# A nanobody at the surface of a zinc ribbon protein

The starting design is a 123-residue nanobody (VHH) that rests all three CDR loops against a putative zinc ribbon domain-containing protein from Bacteroidota. All structures and binding effects here are computed predictions, not experimental measurements.

Target sequence: MENQSKICQSCGMPLDKDPNKGGTNADNSKSDKYCSFCFKDGVFFDEGISLKEKIEKNILIAVERMNIPESQARQMAESILPNLERWKQ

Starting nanobody: QLQLQESGPGLVKPSETLSLTCTVSGGSDYYDYSYSSWIRQPPGKGLEWIGHIYHNGETNYNPSLENRVTISVDTSKNQFSLKLSSVTAADTAVYYCAREDIEPLPGMSMVYRGQGTLVTVSS

This is the structural model for those sequences.
């Protein structure tokens, strides 16, 4: 019903945390799926990265930048990221 | 700990360009999920957002100021800057730099802010 804190379909970040309120599509319109940290002009900044690499990058950020325990960070990334649209083939 | 320090002239003549630099120190490096902002507070008034710059160089500016504002970053010096052109007395304010680092999961953030620097526009 509600958007339930719509999340970036690439990195999992709540879209309401993005000051730009979404990245941009190739036609310069706002994306309703991907945040501006991940997506610009229809392209991901980390194009070519694997899901496994993205998971490990998110874990590293959580541990090193926000002092989140590694096991908690891994549980969140591994439970959320594989289900996001970017990573479904 | 990450610390921000504004620097630049405290007095600027009308019609000239206000130029400020924010130096980021404390060992924190470039970070993909961060953005840096300039904010000001005119005497006796509320805070006014000027604009921000993302790690990739992308900027957004307050529409009321966008014709006169440039924000840039120098990653080699851990600095970002503000240039505000064609100033008038209305641009007299305390100017603050700020940085927000965001953890995408679960969406937490850390906000860092400088002490502020008064810039007076006067002939």
């Amino acid at each position: 019903m509600e958007n339930q804190s719509k999340i970036c379909q690439s990195c999992g970040m709540p879209l309401d945390k993005d000051p730009n309120k979404g990245g941009t599509n190739a036609d310069n319109s706002k994306s309703d799926k991907y945040c501006s940290f991940c997506f610009k002009d229809g392209v991901f900044f980390d194009e070519g990265i694997s899901l496994k690499e993205k998971i490990e990058k998110n874990i590293l950020i959580a541990v090193e930048r926000m002092n989140i325990p590694e096991s908690q960070a891994r549980q969140m990334a591994e439970s959320i990221l594989p289900n996001l649209e970017r990573w479904k083939q | 700990q990450l610390q921000l320090q504004e620097s630049g002239p405290g007095l600027v003549k009308p019609s000239e360009t206000l130029s400020l630099t924010c130096t980021v120190s404390g060992g924190s490096d470039y970070y993909d999920y961060s953005y840096s902002s300039w904010i000001r507070q005119p005497p006796g008034k509320g805070l006014e957002w000027i604009g921000h710059i993302y790690h990739n160089g992308e900027t957004n500016y307050n529409p009321s100021l966008e014709n006169r504002v440039t924000i840039s970053v120098d990653t080699s010096k851990n600095q970002f800057s503000l240039k505000l052109s064609s100033v008038t007395a209305a641009d007299t304010a305390v100017y603050y730099c700020a940085r927000e680092d965001i953890e995408p999961l679960p969406g937490m953030s850390m906000v860092y802010r400088g002490q502020g620097t008064l810039v007076t526009v006067s002939s």

Numbering runs sequentially along each chain rather than by an antibody scheme. In CDR1, Y33 lies against target C11, F37, C38 and I61, and D32 forms a salt bridge with target K57. Binder Y35, H52 and Y54 gather around target P19. In CDR3, residues 102 to 106 cover a largely hydrophobic target surface that includes M13, I61, M66, I68 and M76.

Each round alters the parent sequence, meaning the best design so far, and is compared with it.

## CDR2 and CDR3 contacts

Round 1 makes H52I and E103S, and predicted binding is stronger. Position 52 touches target P19 before and after. E103 lies against target I61, A62, M66 and I68, whereas serine reaches only M66, and binder D32, Y33 and D101 gain contacts with target R65. Withdrawing a charge from a nonpolar patch plausibly helps, although neither change is isolated. Both are carried forward.

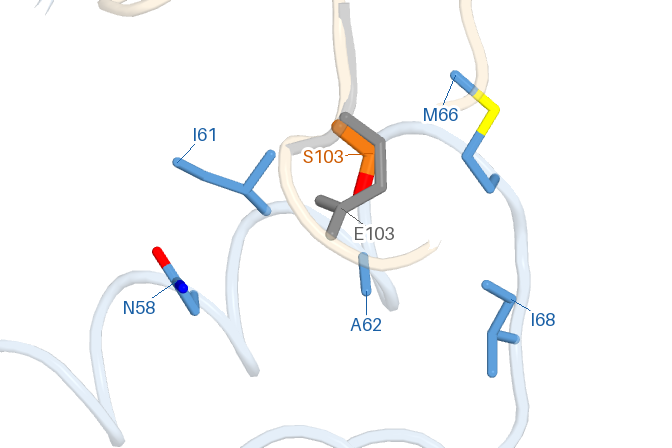
E103S, with the old side chain in gray, the new one in orange, and target N58, I61, A62, M66 and I68 in blue. Only one of the repeated predictions is pictured each time, with dashes for its possible hydrogen bonds; the discussion ignores those that don't recur across predictions.

In the round 2 model, N60S appears to leave the nanobody no better or worse at binding. The asparagine's hydrogen bond to target N20 disappears, and serine finds no lasting partner, so that bond seems to contribute little. The parent sequence keeps N60.

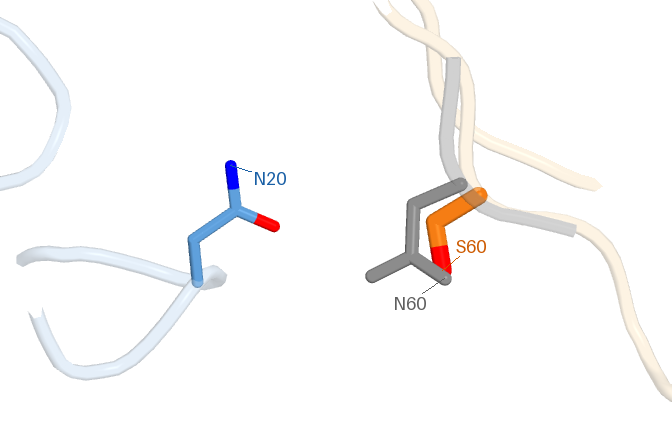
N60S beside target N20.

## The central hydrophobic surface and its rim

With Y33G and I102W in round 3, the nanobody should bind far less avidly than the parent sequence. Y33 normally combines broad packing with a hydrogen bond to target K54, while I102 meets target M13 and F37. The variant cannot be placed reliably, so its contacts are unknown. Losing the ring, crowding the site with tryptophan, or both could be responsible, and neither change is kept.

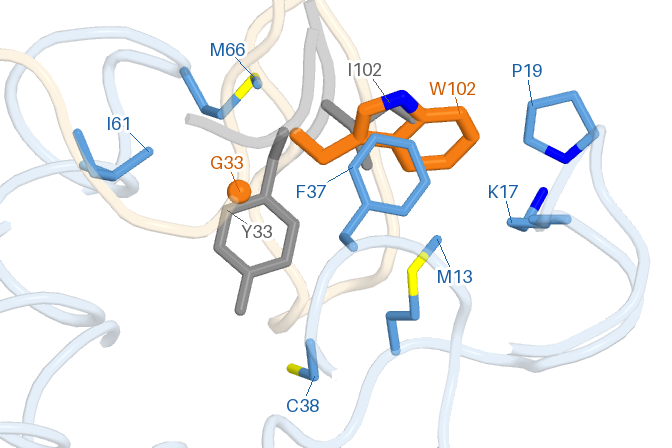
Y33G and I102W near target M13, F37, C38 and I61.

According to the round 4 prediction, M108L makes the binder no better or worse at holding the target. Either hydrophobic side chain rests on target M66, which suggests that leucine can do methionine's job, even though binder Y33 loses touch with target C38. M108 stays.

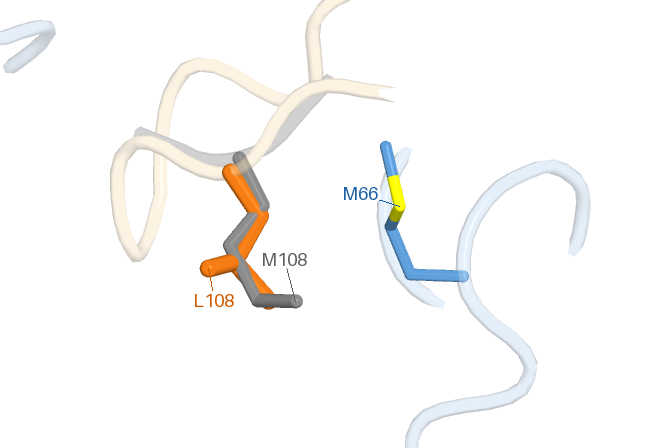
M108L next to target M66.

Modeling in round 5 suggests that, with P104L and G107Q, the binder loses much of its affinity. P104 nestles against target C11, M13 and I61, and G107 only grazes target P14 and K17. No dependable arrangement emerges for the variant. Proline restricts a backbone and glycine permits unusual turns, so replacing them may distort CDR3. The pair is dropped.

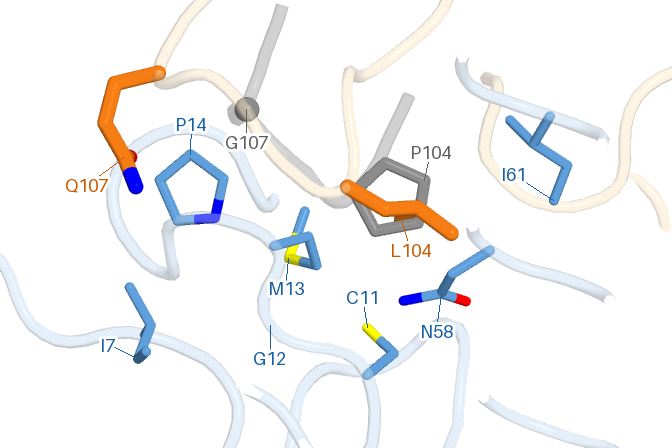
P104L and G107Q with target C11, M13, P14 and I61.

According to the structural model in round 6, Y35D greatly decreases binding. The tyrosine lies against target P19, a common pairing of an aromatic ring with proline, while the aspartate variant's placement is uncertain. A short, charged side chain is probably a poor cover for this nonpolar spot. Y35 remains.

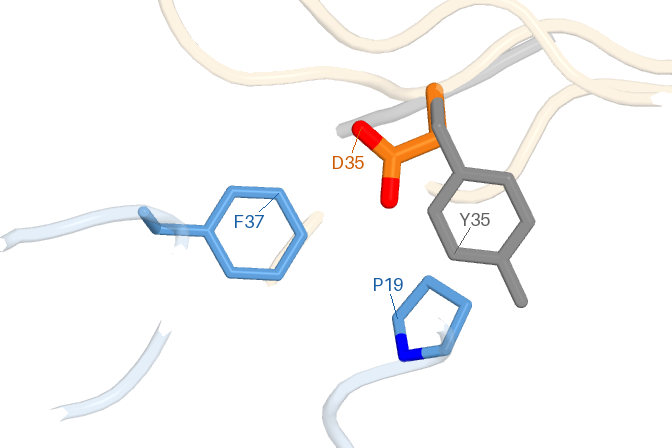
Y35D, laid onto the parent sequence's pose, with target P19 and F37.

Round 7 tries P106L, and computed binding is weaker. Leucine touches target I68 and M76 just as proline does, so the local contacts do not explain the result. Elsewhere, binder Y33 and I102 lose backbone hydrogen bonds to target R65 as D29 and D101 make new bonds to it, and binder P104 trades target M13 for N58. That rearrangement may be the cost in this background. The change is not kept.

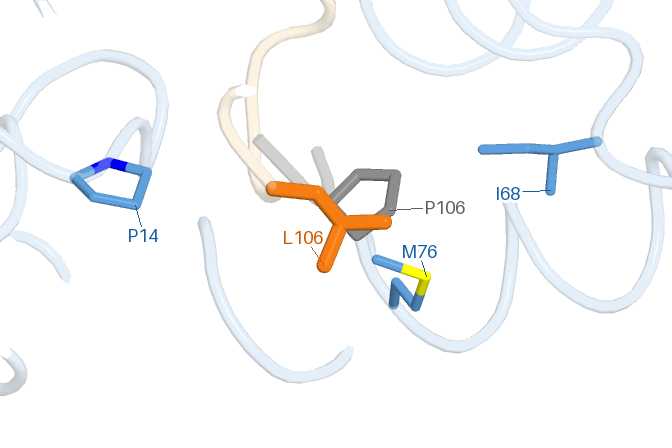
P106L among target P14, I68 and M76.

## The CDR2 face and the CDR3 tip

In the round 8 model, Y54L appears to leave the nanobody better at binding. Tyrosine contacts target P19, N20 and F37, with a hydrogen bond to N20. Leucine instead settles on S36 and F37, and binder N56 gains a hydrogen bond to the backbone of target S36. Its shape may let CDR2 seat more snugly while still supplying nonpolar bulk. Y54L joins the parent sequence.

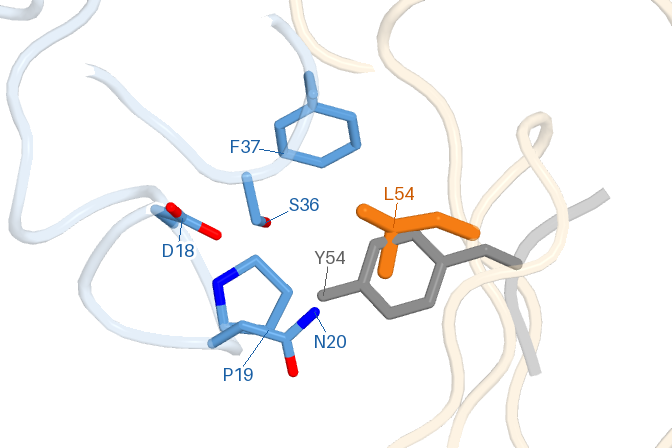
Y54L with target D18, P19, N20, S36 and F37.

Carrying N56A and P104L in round 9, the nanobody is expected to bind far less avidly. Alanine gives up N56's contacts with the target's S36 backbone and F45. L104 retains target C11 and I61 but exchanges M13 for N58. Its neighbor L105 leaves target G12, I80 and L81 while gaining M76. Either loop's losses could account for the decline, and both changes are discarded.

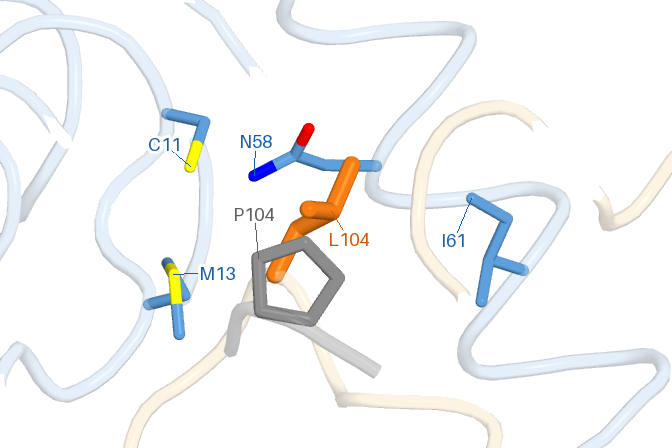
P104L against target C11, M13, N58 and I61.

Round 10 combines I52H and M110L, which are predicted to make the binder better at holding the target. Histidine, the starting residue at 52, keeps the contact with target P19 and adds a hydrogen bond to N20 that isoleucine's side chain cannot make. Position 110 touches target M66 as either residue. The added bond is a plausible explanation, but leucine may also contribute. Both are carried forward.

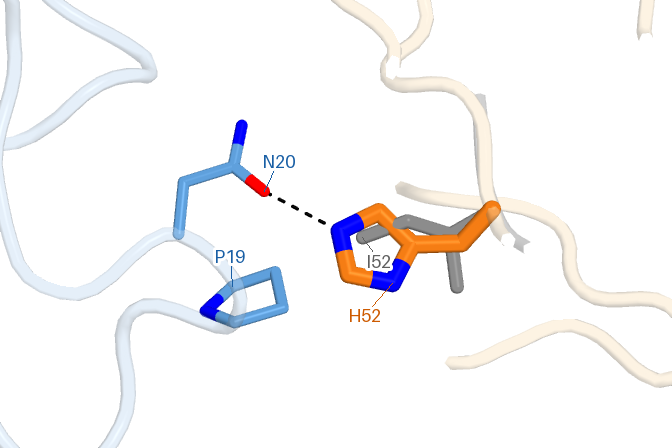
I52H beside target P19 and N20.

Modeling in round 11 suggests that Y35V and P104Q cost the binder affinity. Both new residues keep their predecessors' partners, with V35 adding target F37 and Q104 adding N58. However, binder S34 loses its hydrogen bond to target R65, and I102 parts from target M13. Extra contacts may not make up for an aromatic ring or proline's rigidity. The parent sequence stands.

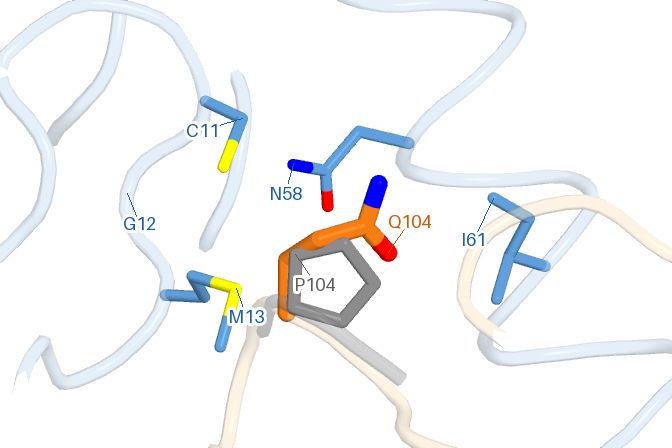
P104Q with target C11, G12, M13, N58 and I61.

Round 12 returns to P106L, which according to the structural model leaves binding essentially unaffected. Leucine keeps target I68 and M76 and also reaches A62 and M66, while binder L105 shifts from target G12 and I80 to A73 and M76. These gains and losses may cancel. The parent sequence has acquired Y54L, I52H and M110L since round 7, so the effect appears to depend on context. P106 stays.

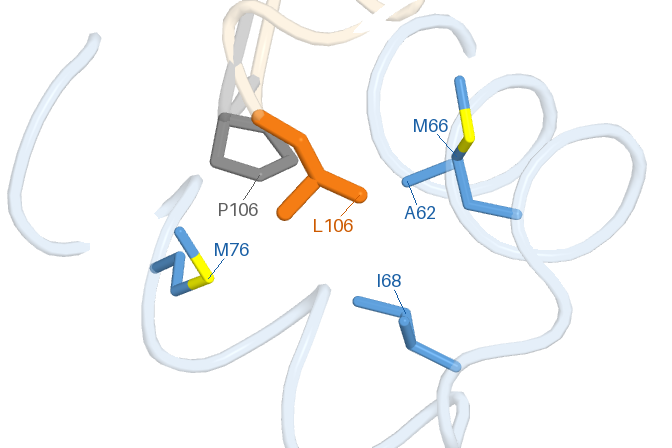
P106L among target A62, M66, I68 and M76.

## Around target F37, R65 and M66

After L54N and D101W in round 13, predicted binding is weaker. Where leucine sits against target S36 and F37, asparagine merely brushes them and N20, and binder N56 loses its bond to the S36 backbone. Position 101 still contacts target R65, but its negative charge is gone, as is binder S34's bond to that arginine. Separating the like charges of binder R99 and target R65 apparently does not compensate. Either change may be responsible, and neither is kept.

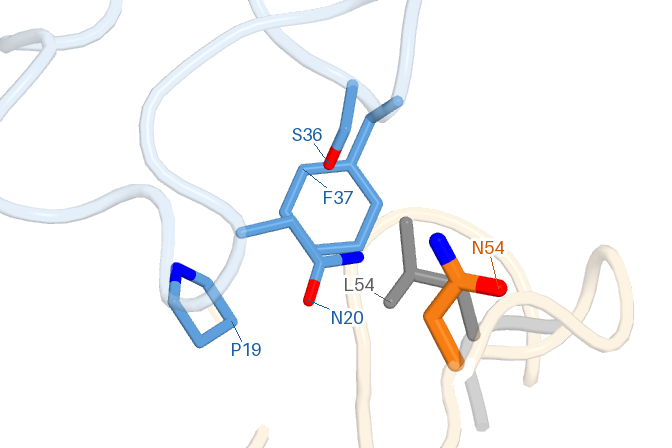
L54N near target P19, N20, S36 and F37.

In the round 14 model, Y35W and N56H appear to leave binding about where it is. Tryptophan maintains the contact with target P19 and adds F37. Histidine keeps target F45, also touches F37, and hydrogen-bonds to the backbone of F37 instead of S36. Each seems to preserve its predecessor's role, though binder I102 moves from target F37 to K17. The pair is not adopted.

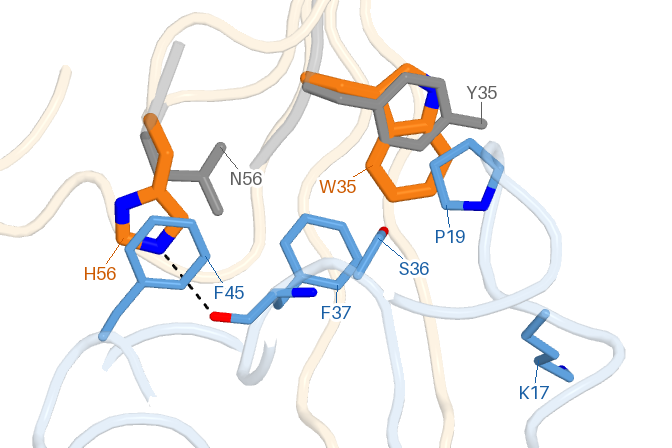
Y35W and N56H with target P19, S36, F37 and F45.

With L54V and N60M in round 15, the nanobody is predicted to bind less avidly than the parent sequence. Valine retains target F37 but no longer reaches S36. Methionine leans on target N20, where asparagine only skims P19 and N20. Valine may be too short, although its effect cannot be separated from methionine's. Both are set aside.

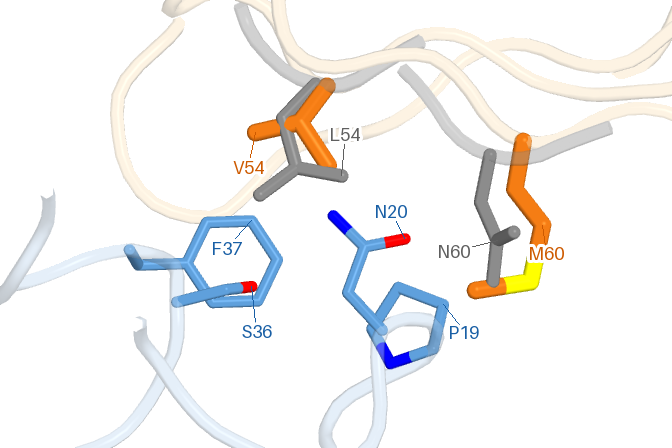
L54V and N60M near target P19, N20, S36 and F37.

According to the round 16 prediction, M108E makes the binder far worse at holding the target. Methionine rests on target M66, whereas glutamate makes only glancing contact with M66 and K17. Binder Y33 and S34 lose their hydrogen bonds to target R65, and P104 loses target C11, although D101 gains a salt bridge to R65. Since leucine is tolerated at 108, the likely problem is a charge replacing a hydrophobic contact. M108 is retained.

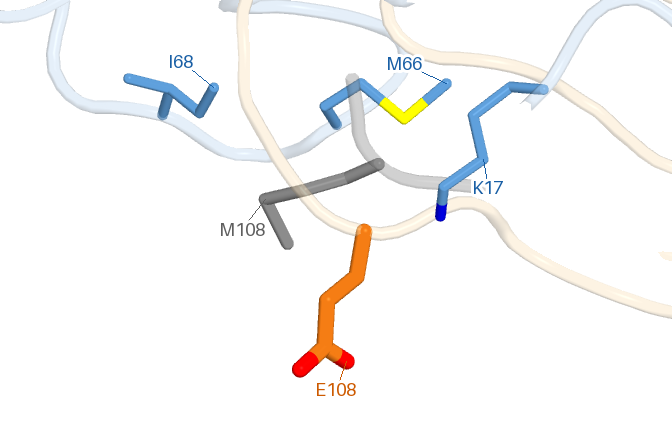
M108E with target K17, M66 and I68.

## The whole interface

The best design overall comes from round 10, and its predicted binding is far better than the starting design's, with a confidently modeled interface. It differs from the start by E103S, Y54L and M110L, position 52 having returned to histidine.

Final nanobody: QLQLQESGPGLVKPSETLSLTCTVSGGSDYYDYSYSSWIRQPPGKGLEWIGHILHNGETNYNPSLENRVTISVDTSKNQFSLKLSSVTAADTAVYYCAREDISPLPGMSLVYRGQGTLVTVSS

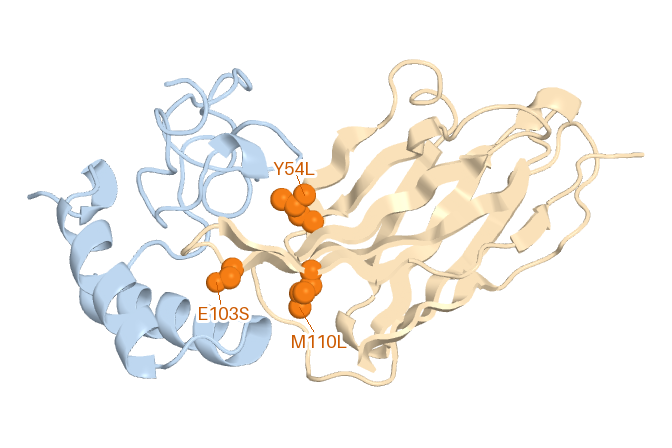
The final complex, with the target in pale blue, the binder in pale orange, and side chains that differ from the start as orange spheres.

The predictions favor a hydrophobic center built from binder Y33, I102, P104 and L105, covering target C11, M13, F37, I61 and the helix bearing A77, I80 and L81. Every variant that replaces Y33, I102 or P104 fares worse, though always with a second change, and L105's role is inferred from contacts alone. Around this center, CDR1 supplies hydrogen bonds to target R65, while binder D32 and E58 form salt bridges with target K57 and K40.

Facing target M66, the favored arrangement is a small serine at 103, methionine or leucine at 108, and leucine at 110. Against target P19 and N20, it is an aromatic ring at 35 and histidine at 52. Against S36 and F37, it is leucine at 54, supported by a side chain at 56 that can hydrogen-bond to the target backbone. Of the retained changes, only Y54L shows its predicted benefit in isolation.

The predictions argue most clearly against acidic residues at 35 and 108. More tentatively, they discourage short or polar replacements for L54 and the loss of proline at 104, and they show no advantage in exchanging P106 for leucine.